A binder for this site on the phosphocarrier protein HPr faces a mixed surface: it must cover exposed hydrophobic side chains on helices while accommodating the charged and polar groups around them. The binder here is an antibody Fv. Its structures are computed, and every verdict rests on prediction rather than measured affinity.

Target sequence: MYSVEVMLQNESGLHARPASQFVFISSKYKSTITVVKDGKEYNGKSILGILSMGAIKGVKLIIKAEGEDEKEAVEALVSIINSNFGE

Starting Fv: VH: QVQLVQSGAEVKKPGSSVKVSCKASGGSFSNSVISWVRQAPGQGLEYLGEVLVDYSFKNYNKKFKGRVTITADKSTSTAYMELSSLRSEDTAVYYCARTDLGDIEIKGPFEYWGQGTMVTVSS VL: DVVMTQSPLSLPVTLGQPASISCRSSQSLLDDDGDNQLNWFQQRPGQSPRRLIYKASNRDSGVPDRFSGSGSGTDFTLKISRVEAEDVGVYYCMQYMGKDYTFGQGTKLEIK

Co-folded model of the target and the binder:
């Protein structure tokens, strides 16, 4: 299992376009991917799950993955978050 | 309305490289995936790889590892596919395809297609 | 690699009659949201492919309602309720689970 804590700094947070980009990337990896917000777990490969989080700018998330490509998956997702989803 | 316009046909010698361009118009290029698919004469379709334009997240078909390079230039709304070390088996029509990542639903790949670029590899 | 198998590979149909094309995946294409990661494409003679159906059963914009997709998991079907002359071409299914997208061999639809 591999996890990293990140903070959303983009204006839109993890809504709409950022959510769809996040799920697109997540879906490329074999590992299970979980996003943790305020102690609650969300499926990182579920667009409905990610949208339901209501994650806005300034929220801290834990990006967690478990499987053969867990490090690569978390690194890719952290990279998109740190790039502010190209905002 | 989304449109993809590719560069013209190419004739290449074995061992050389080819770079095909795909210019996008309409929609949001930055919130899209540009993919490349080829079709040898009389044959089916074969996926080469793709790029998520915004931060160049890339995926390549492992069959072509090391020979295919896919890039995108947001300033010109143009994607490129370069295939190196060409062989006669690489003779095909090369298509670019575009997937717009929606706000709520990801409908899957290849929503829009370019017109294709014939690449002929012969000595 | 996920292998996609289409049948038939050649499909002669009388104009106005229904057509049915089968696509089988070597692995389940059902994702965690309950969507099948399978699209159908049409390639008319001399043209680029065109997406017809996304996520196994949803018609793309501008696709006539005589086209429908069904199935789940490993077995999928594309149906044309009344074949028209413009439907001549090759039809492909494609899976997109993960990174390595693969197409079926194609089904060539012809008018008898």
């Amino acid at each position: 299992m591999y996890s990293v804590e990140v903070m959303l700094q983009n204006e839109s947070g993890l809504h709409a376009r950022p959510a769809s980009q996040f799920v697109f990337i997540s879906s490329k990896y074999k590992s299970t991917i979980t996003v943790v917000k305020d102690g609650k777990e969300y499926n990182g490969k579920s667009i409905l799950g990610i949208l339901s989080m209501g994650a806005i700018k300034g929220v801290k998330l834990i990006i967690k993955a478990e499987g053969e490509d867990e490090k690569e998956a978390v690194e890719a997702l952290v990279s998109i978050i740190n790039s502010n989803f190209g905002e | 309305q989304v449109q993809l316009v590719q560069s013209g046909a190419e004739v290449k010698k074995p061992g050389s490289s080819v770079k095909v361009s795909c210019k996008a118009s309409g929609g949001s290029f930055s919130n899209s995936v540009i993919s490349w698919v080829r079709q040898a004469p009389g044959q089916g379709l074969e996926y080469l790889g793709e790029v998520l334009v915004d931060y160049s997240f890339k995926n390549y078909n492992k069959k072509f590892k090391g020979r295919v390079t896919i890039t995108a230039d947001k300033s010109t709304s143009t994607a490129y596919m370069e295939l190196s070390s060409l062989r006669s088996e690489d003779t095909a029509v090369y298509y670019c395809a575009r997937t717009d990542l929606g706000d709520i639903e990801i409908k899957g790949p290849f929503e829009y297609w370019g017109q294709g670029t014939m690449v002929t590899v012969s000595s | 690699d996920v292998v996609m198998t289409q049948s038939p590979l050649s499909l002669p149909v009388t104009l106005g009659q229904p057509a049915s094309i089968s696509c089988r995946s070597s692995q389940s294409l059902l994702d965690d949201d309950g969507d099948n990661q399978l699209n159908w494409f049409q390639q008319r003679p001399g043209q680029s492919p065109r997406r017809l159906i996304y996520k196994a059963s949803n018609r793309d914009s501008g696709v006539p309602d005589r086209f429908s997709g069904s199935g789940s998991g490993t077995d999928f079907t594309l149906k044309i309720s009344r074949v028209e002359a413009e439907d001549v071409g090759v039809y492909y299914c494609m899976q997109y689970m993960g990174k390595d997208y693969t197409f079926g061999q194609g089904t060539k639809l012809e008018i008898k």

Numbering is sequential along each chain. H: and L: mark the antibody's heavy and light chains, and unprefixed residues belong to HPr. Each step modifies the template, the best design so far, and substitutions carry forward only where stated.

## Step 1

Problem: H:Ile104 in CDR-H3 grazes Ile47 and Leu51, and the backbone of L:Gly98 in CDR-L3 hydrogen-bonds to Lys28. How does predicted affinity change with H:Ile104Met/L:Gly98Gln?

Solution: It holds steady. The pose shifts, with methionine against Phe24 and glutamine just reaching Lys30. New packing may offset lost hydrogen bonds to Ser20, Gln21 and Lys28.

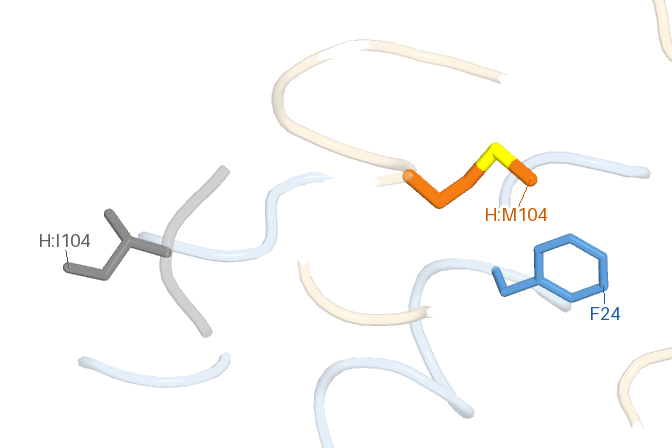
H:Ile104Met beside Phe24, with the old binder overlaid on the new pose, the old side chain gray, the new orange and the target blue. Only one of the repeated predictions is pictured each time, with dashes for its possible hydrogen bonds; the discussion ignores those that don't recur across predictions.

## Step 2

Problem: H:Glu50 in CDR-H2 forms a salt bridge with Lys28, while L:Lys99 lies against Lys28 and Tyr29. What does H:Glu50Asp/L:Lys99Ser do to the modelled strength of the complex?

Solution: It weakens it greatly in the prediction. Aspartate keeps the bridge, but the pose moves, and both serine and H:Phe57 miss Tyr29. Shorter reach at either substituted position could be responsible.

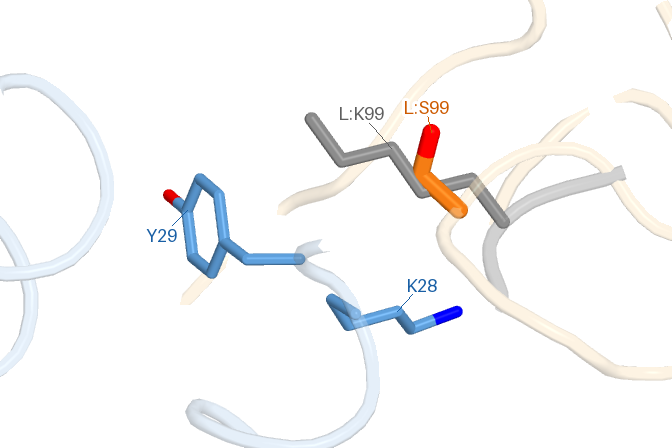
L:Lys99Ser with Lys28 and Tyr29.

## Step 3

Problem: H:Leu101 in CDR-H3 rests on Gln21 and Phe24. Is the Fv expected to bind better or worse after H:Leu101Met?

Solution: Neither; predicted binding is similar. Methionine covers Ser20 and Gln21, while H:Ile104 takes up contact with Phe24, suggesting that the loop can redistribute its packing.

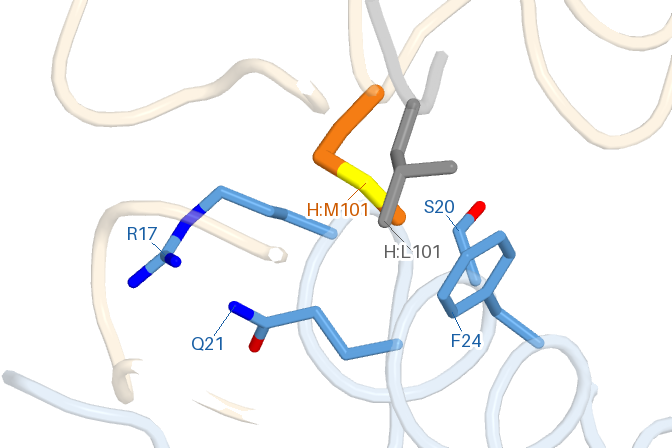
H:Leu101Met among Arg17, Ser20, Gln21 and Phe24.

## Step 4

Problem: H:Asn31 in CDR-H1 touches Arg17 and hydrogen-bonds to Gln21; L:Asp32 in CDR-L1 hydrogen-bonds to Asn43. Is H:Asn31Asp/L:Asp32Ser an improvement over the template?

Solution: No, predicted binding is on par. The new aspartate forms a salt bridge with Arg17, and serine keeps the Asn43 bond. Losing hydrogen bonds to Gln21 and Ser20 may cancel the charge pair's benefit.

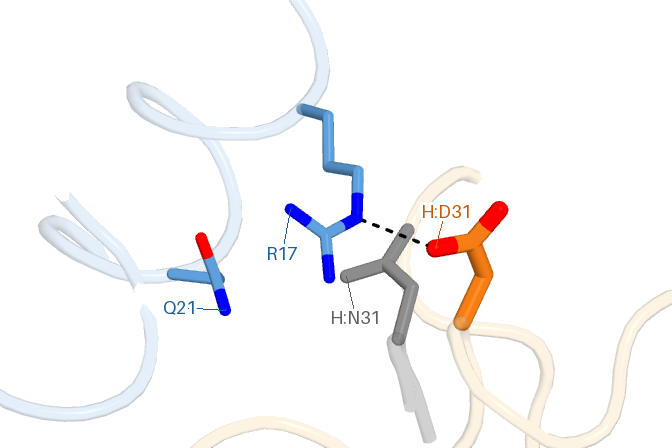
H:Asn31Asp near Arg17 and Gln21.

## Step 5

Problem: H:Val33 contacts Phe24, and the H:Gly102 backbone hydrogen-bonds to Ser20. You are considering ordering H:Val33Leu/H:Gly102Ala. Is its predicted binding better or worse than the template's?

Solution: About the same. Leucine stays on Phe24 and alanine meets Arg17. New CDR-H2 hydrogen bonds to Ser79 and Gly86 may balance losses that include the H:Glu50 salt bridge.

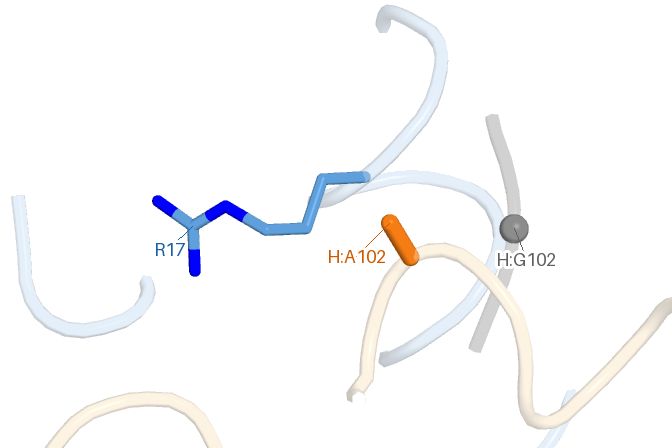
H:Gly102Ala beside Arg17.

## Step 6

Problem: H:Asp54 in CDR-H2 only brushes Gln21, Phe85 and Gly86. What change in predicted affinity follows H:Asp54Ser?

Solution: Predicted affinity rises, and the substitution enters the template. Serine hydrogen-bonds to Gln21. A small neutral hydroxyl probably suits this spot better than a carboxylate, which is costly to shield from water without a good partner.

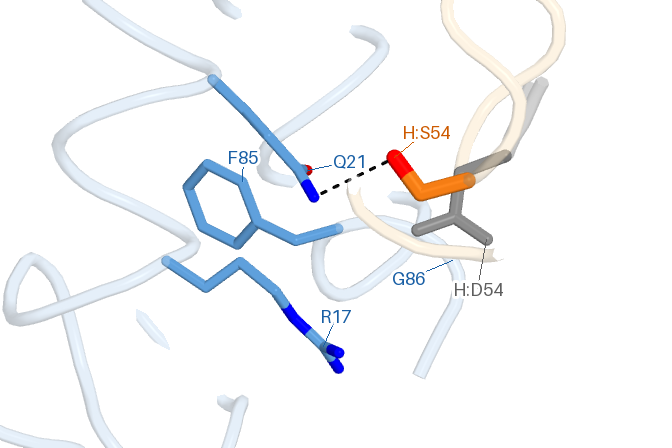
H:Asp54Ser among Arg17, Gln21, Phe85 and Gly86.

## Step 7

Problem: L:Tyr96 lightly touches Lys28, and L:Lys99 lies against Lys28 and Tyr29. What does L:Tyr96Phe/L:Lys99Glu do to the complex?

Solution: It is predicted to weaken it severely. Neither new residue holds a steady target contact. Glutamate might seem a natural partner for Lys28, but no salt bridge appears. Lost lysine packing, the missing tyrosine hydroxyl or both may account for the drop.

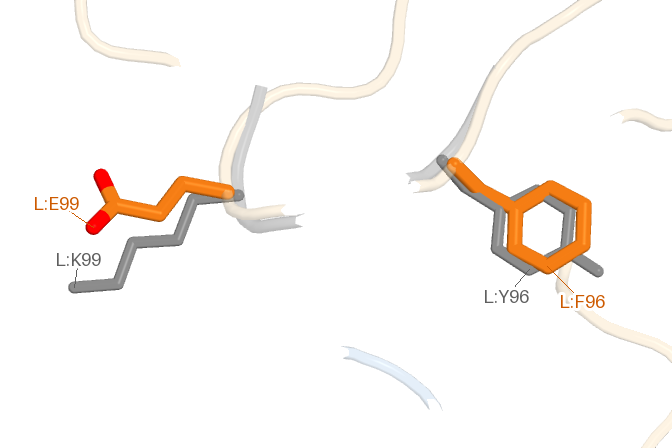
L:Tyr96Phe/L:Lys99Glu, with the old binder overlaid on the new pose.

## Step 8

Problem: H:Ile104 makes only glancing contact with Ile47 and Leu51. Would the Fv bind better or worse after H:Ile104Leu?

Solution: Worse, according to the prediction. Leucine skims the same two residues, so the contacts do not explain the difference.

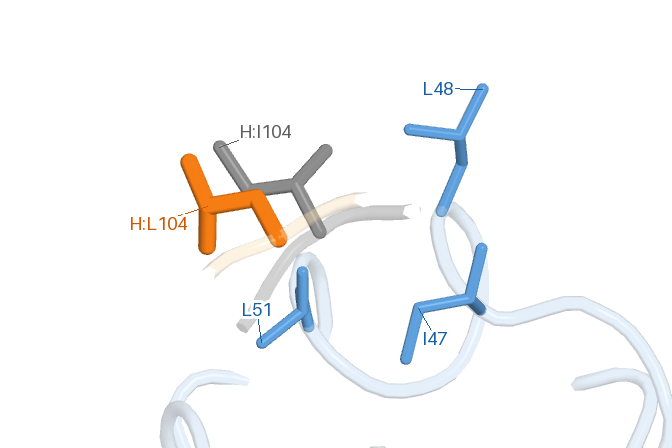
H:Ile104Leu near Ile47, Leu48 and Leu51.

## Step 9

Problem: H:Leu101 now covers Ser20, Gln21 and Phe24, and L:Lys99 contacts Lys28 and Tyr29. Does H:Leu101Ile/L:Lys99Met improve on the template?

Solution: No, predicted binding suffers a large setback. In a shifted pose, isoleucine loses Gln21, methionine loses Tyr29, and the L:Gly98 bond to Lys28 disappears. Either branching nearer the backbone or removing the lysine's charge could disturb the fit.

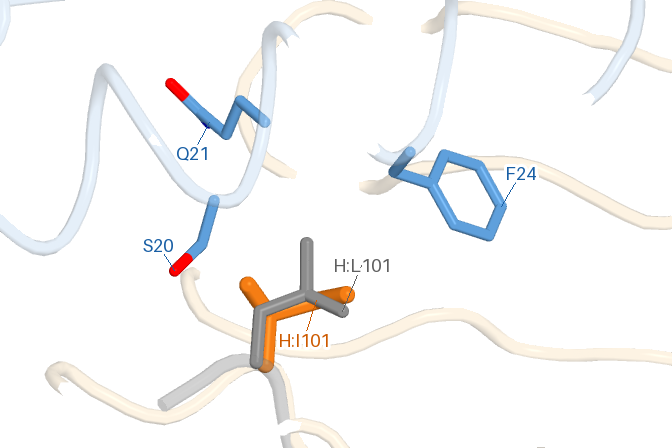
H:Leu101Ile with Ser20, Gln21 and Phe24.

## Step 10

Problem: H:Phe57 in CDR-H2 sits against Phe24, Ile25, Lys28 and Tyr29. Before ordering H:Phe57Met, should you expect better or worse binding?

Solution: Far worse; predicted binding drops sharply. Methionine retains only Ile25, and H:Leu52 loses Gln21 and Phe24. A broad, rigid ring apparently spans this patch in a way that a flexible hydrophobic chain cannot.

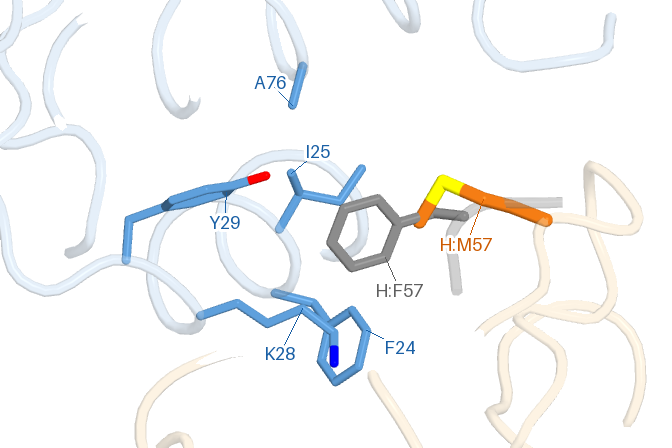
H:Phe57Met facing Phe24, Ile25, Lys28 and Tyr29.

## Step 11

Problem: In CDR-H3, H:Thr99 has no consistent target contact, and H:Gly102 bonds to Ser20 through its backbone. How does predicted affinity respond to H:Thr99Phe/H:Gly102Leu?

Solution: It rises, and both substitutions join the template. Phenylalanine reaches Phe24, while leucine preserves the backbone hydrogen bond. Added aromatic packing is a plausible reason, although neither substitution is tested alone.

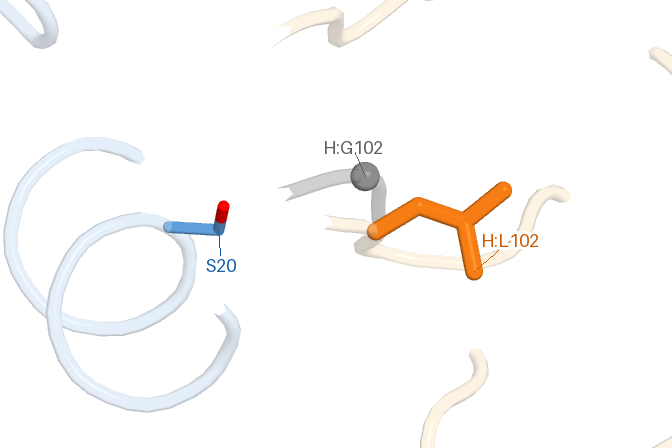
H:Gly102Leu beside Ser20.

## Step 12

Problem: H:Phe57 spans Phe24, Ile25, Lys28 and Tyr29, and H:Phe99 also meets Phe24. What does H:Phe57Asp/H:Phe99Ile do to the strength of the complex?

Solution: The modelled complex is far weaker, and its pose is too uncertain to assign contacts. Removing two rings and introducing a charge beside hydrophobic residues probably undermines the packing.

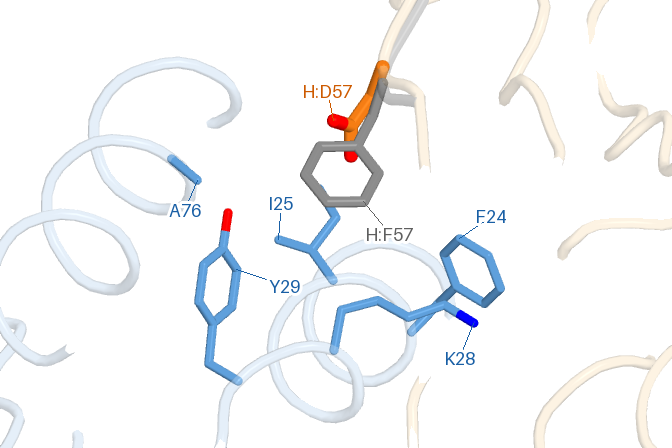
H:Phe57Asp overlaid on the earlier design's pose, near Phe24, Ile25, Lys28 and Tyr29.

## Step 13

Problem: H:Val33 touches Phe24, while L:Lys99 only grazes Lys28 in this template. Is H:Val33Leu/L:Lys99Tyr an improvement?

Solution: No, predicted binding is much worse. Leucine keeps Phe24 and tyrosine covers Lys28, Tyr29 and Lys30, but the pose shifts and H:Ser54 loses its Gln21 bond. Extra bulk may gain local contacts at the expense of the fit elsewhere.

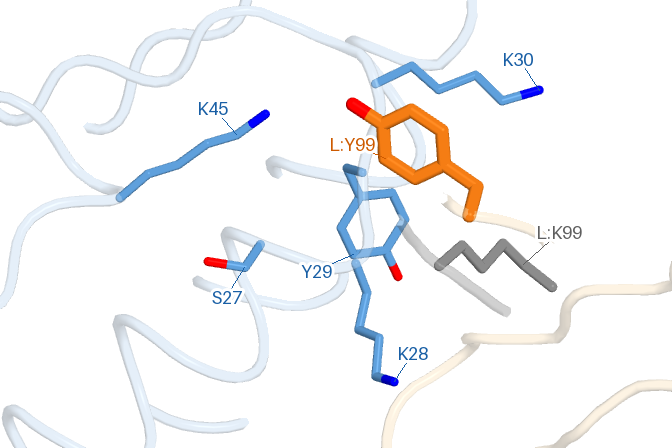
L:Lys99Tyr near Lys28, Tyr29 and Lys30.

## Step 14

Problem: H:Tyr55 hydrogen-bonds to Ser79 and lies along Ser79, Ile80 and Ser83; the H:Leu102 backbone bonds to Ser20. If you order H:Tyr55Val/H:Leu102Gly, should you expect better or worse binding?

Solution: Better; predicted binding improves, and this variant becomes the template. Valine nestles against Ile80 and Phe85, and the restored glycine keeps the Ser20 bond. Arg17 gains a salt bridge with H:Asp103 and a hydrogen bond to the H:Leu101 backbone. Compact hydrophobic packing and a freer loop may both contribute.

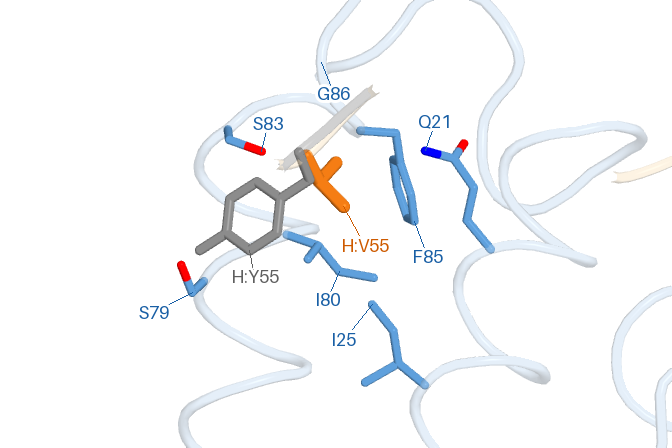
H:Tyr55Val among Ser79, Ile80, Ser83 and Phe85.

## Step 15

Problem: L:Gly98 hydrogen-bonds to Lys28 through its backbone. What happens to predicted affinity with L:Gly98Tyr?

Solution: It stays about level. Tyrosine finds no lasting target contact, but H:Asn59 now touches Lys28, perhaps compensating for the lost bond.

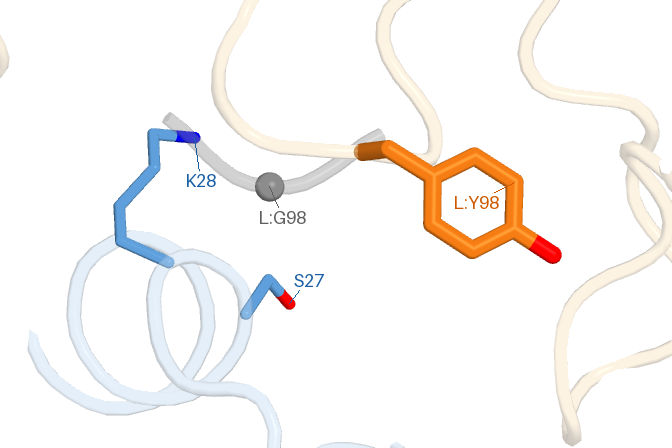
L:Gly98Tyr near Ser27 and Lys28.

## Step 16

Problem: H:Asp103 touches Ala16 and forms a salt bridge with Arg17. What does H:Asp103Glu do to the computed strength of the complex?

Solution: Nothing notable. Glutamate keeps both interactions and adds packing against Arg17, while H:Asn31 loses its hydrogen bond to that arginine. Either acid appears able to supply the charge.

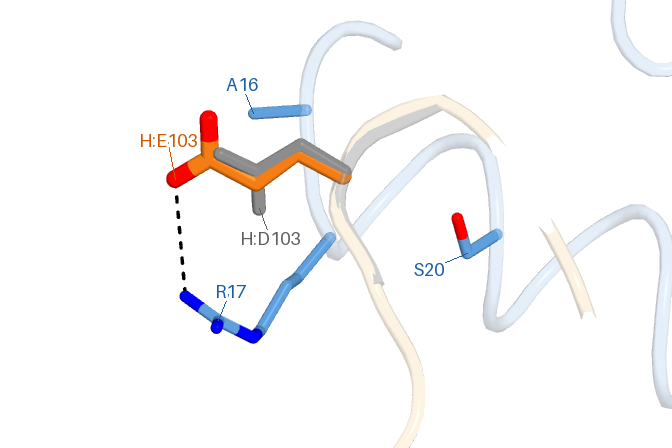
H:Asp103Glu with Ala16, Arg17 and Ser20.

## Step 17

Problem: H:Phe57 contacts Ile25, Lys28 and Tyr29, and the H:Gly102 backbone bonds to Ser20. Would the Fv bind better or worse after H:Phe57Leu/H:Gly102Phe?

Solution: Worse, by prediction. Leucine holds only Ile25, and the new phenylalanine merely brushes Arg17, which loses its bond to H:Leu101. The reduced coverage echoes H:Phe57Met and suggests the ring is missed, though bulk at H:102 may also hurt.

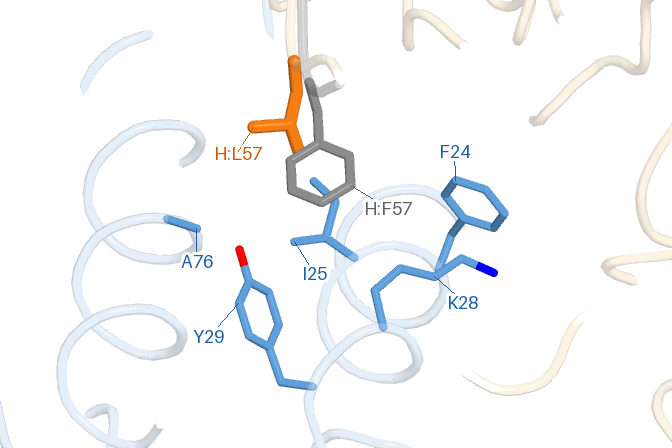
H:Phe57Leu facing Phe24, Ile25, Lys28 and Tyr29.

## What this target wants

The best design overall comes from step 14. It carries H:Asp54Ser/H:Tyr55Val/H:Thr99Phe and ranks far above the start in predicted binding, with a confidently modelled interface.

Final Fv: VH: QVQLVQSGAEVKKPGSSVKVSCKASGGSFSNSVISWVRQAPGQGLEYLGEVLVSVSFKNYNKKFKGRVTITADKSTSTAYMELSSLRSEDTAVYYCARFDLGDIEIKGPFEYWGQGTMVTVSS VL: DVVMTQSPLSLPVTLGQPASISCRSSQSLLDDDGDNQLNWFQQRPGQSPRRLIYKASNRDSGVPDRFSGSGSGTDFTLKISRVEAEDVGVYYCMQYMGKDYTFGQGTKLEIK

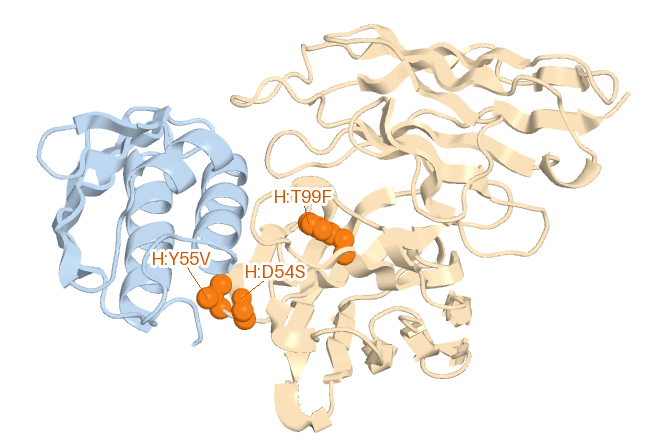
The final complex, with HPr pale blue, the Fv pale orange and side chains that differ from the start as orange spheres.

The predictions favor a hydrophobic center. H:Val33, H:Leu52, H:Phe99, H:Leu101 and H:Ile106 surround Phe24, while an aromatic ring at H:57 spans Ile25, Lys28 and Tyr29. Around it, they favor a small neutral hydrogen-bonding group at H:54 for Gln21 and accept either acid at H:103 for Arg17. Compact valine at H:55, against Ile80 and Phe85, does well together with glycine at H:102, whose backbone meets Ser20. The light chain adds hydrogen bonds to Lys28, Asn43 and Ser46.

The predictions argue against replacing the H:Phe57 ring with an aliphatic or acidic side chain, and against leucine at H:104. L:Lys99 is also best kept: every variant replacing it fares far worse, although each carries a second substitution that could share the blame.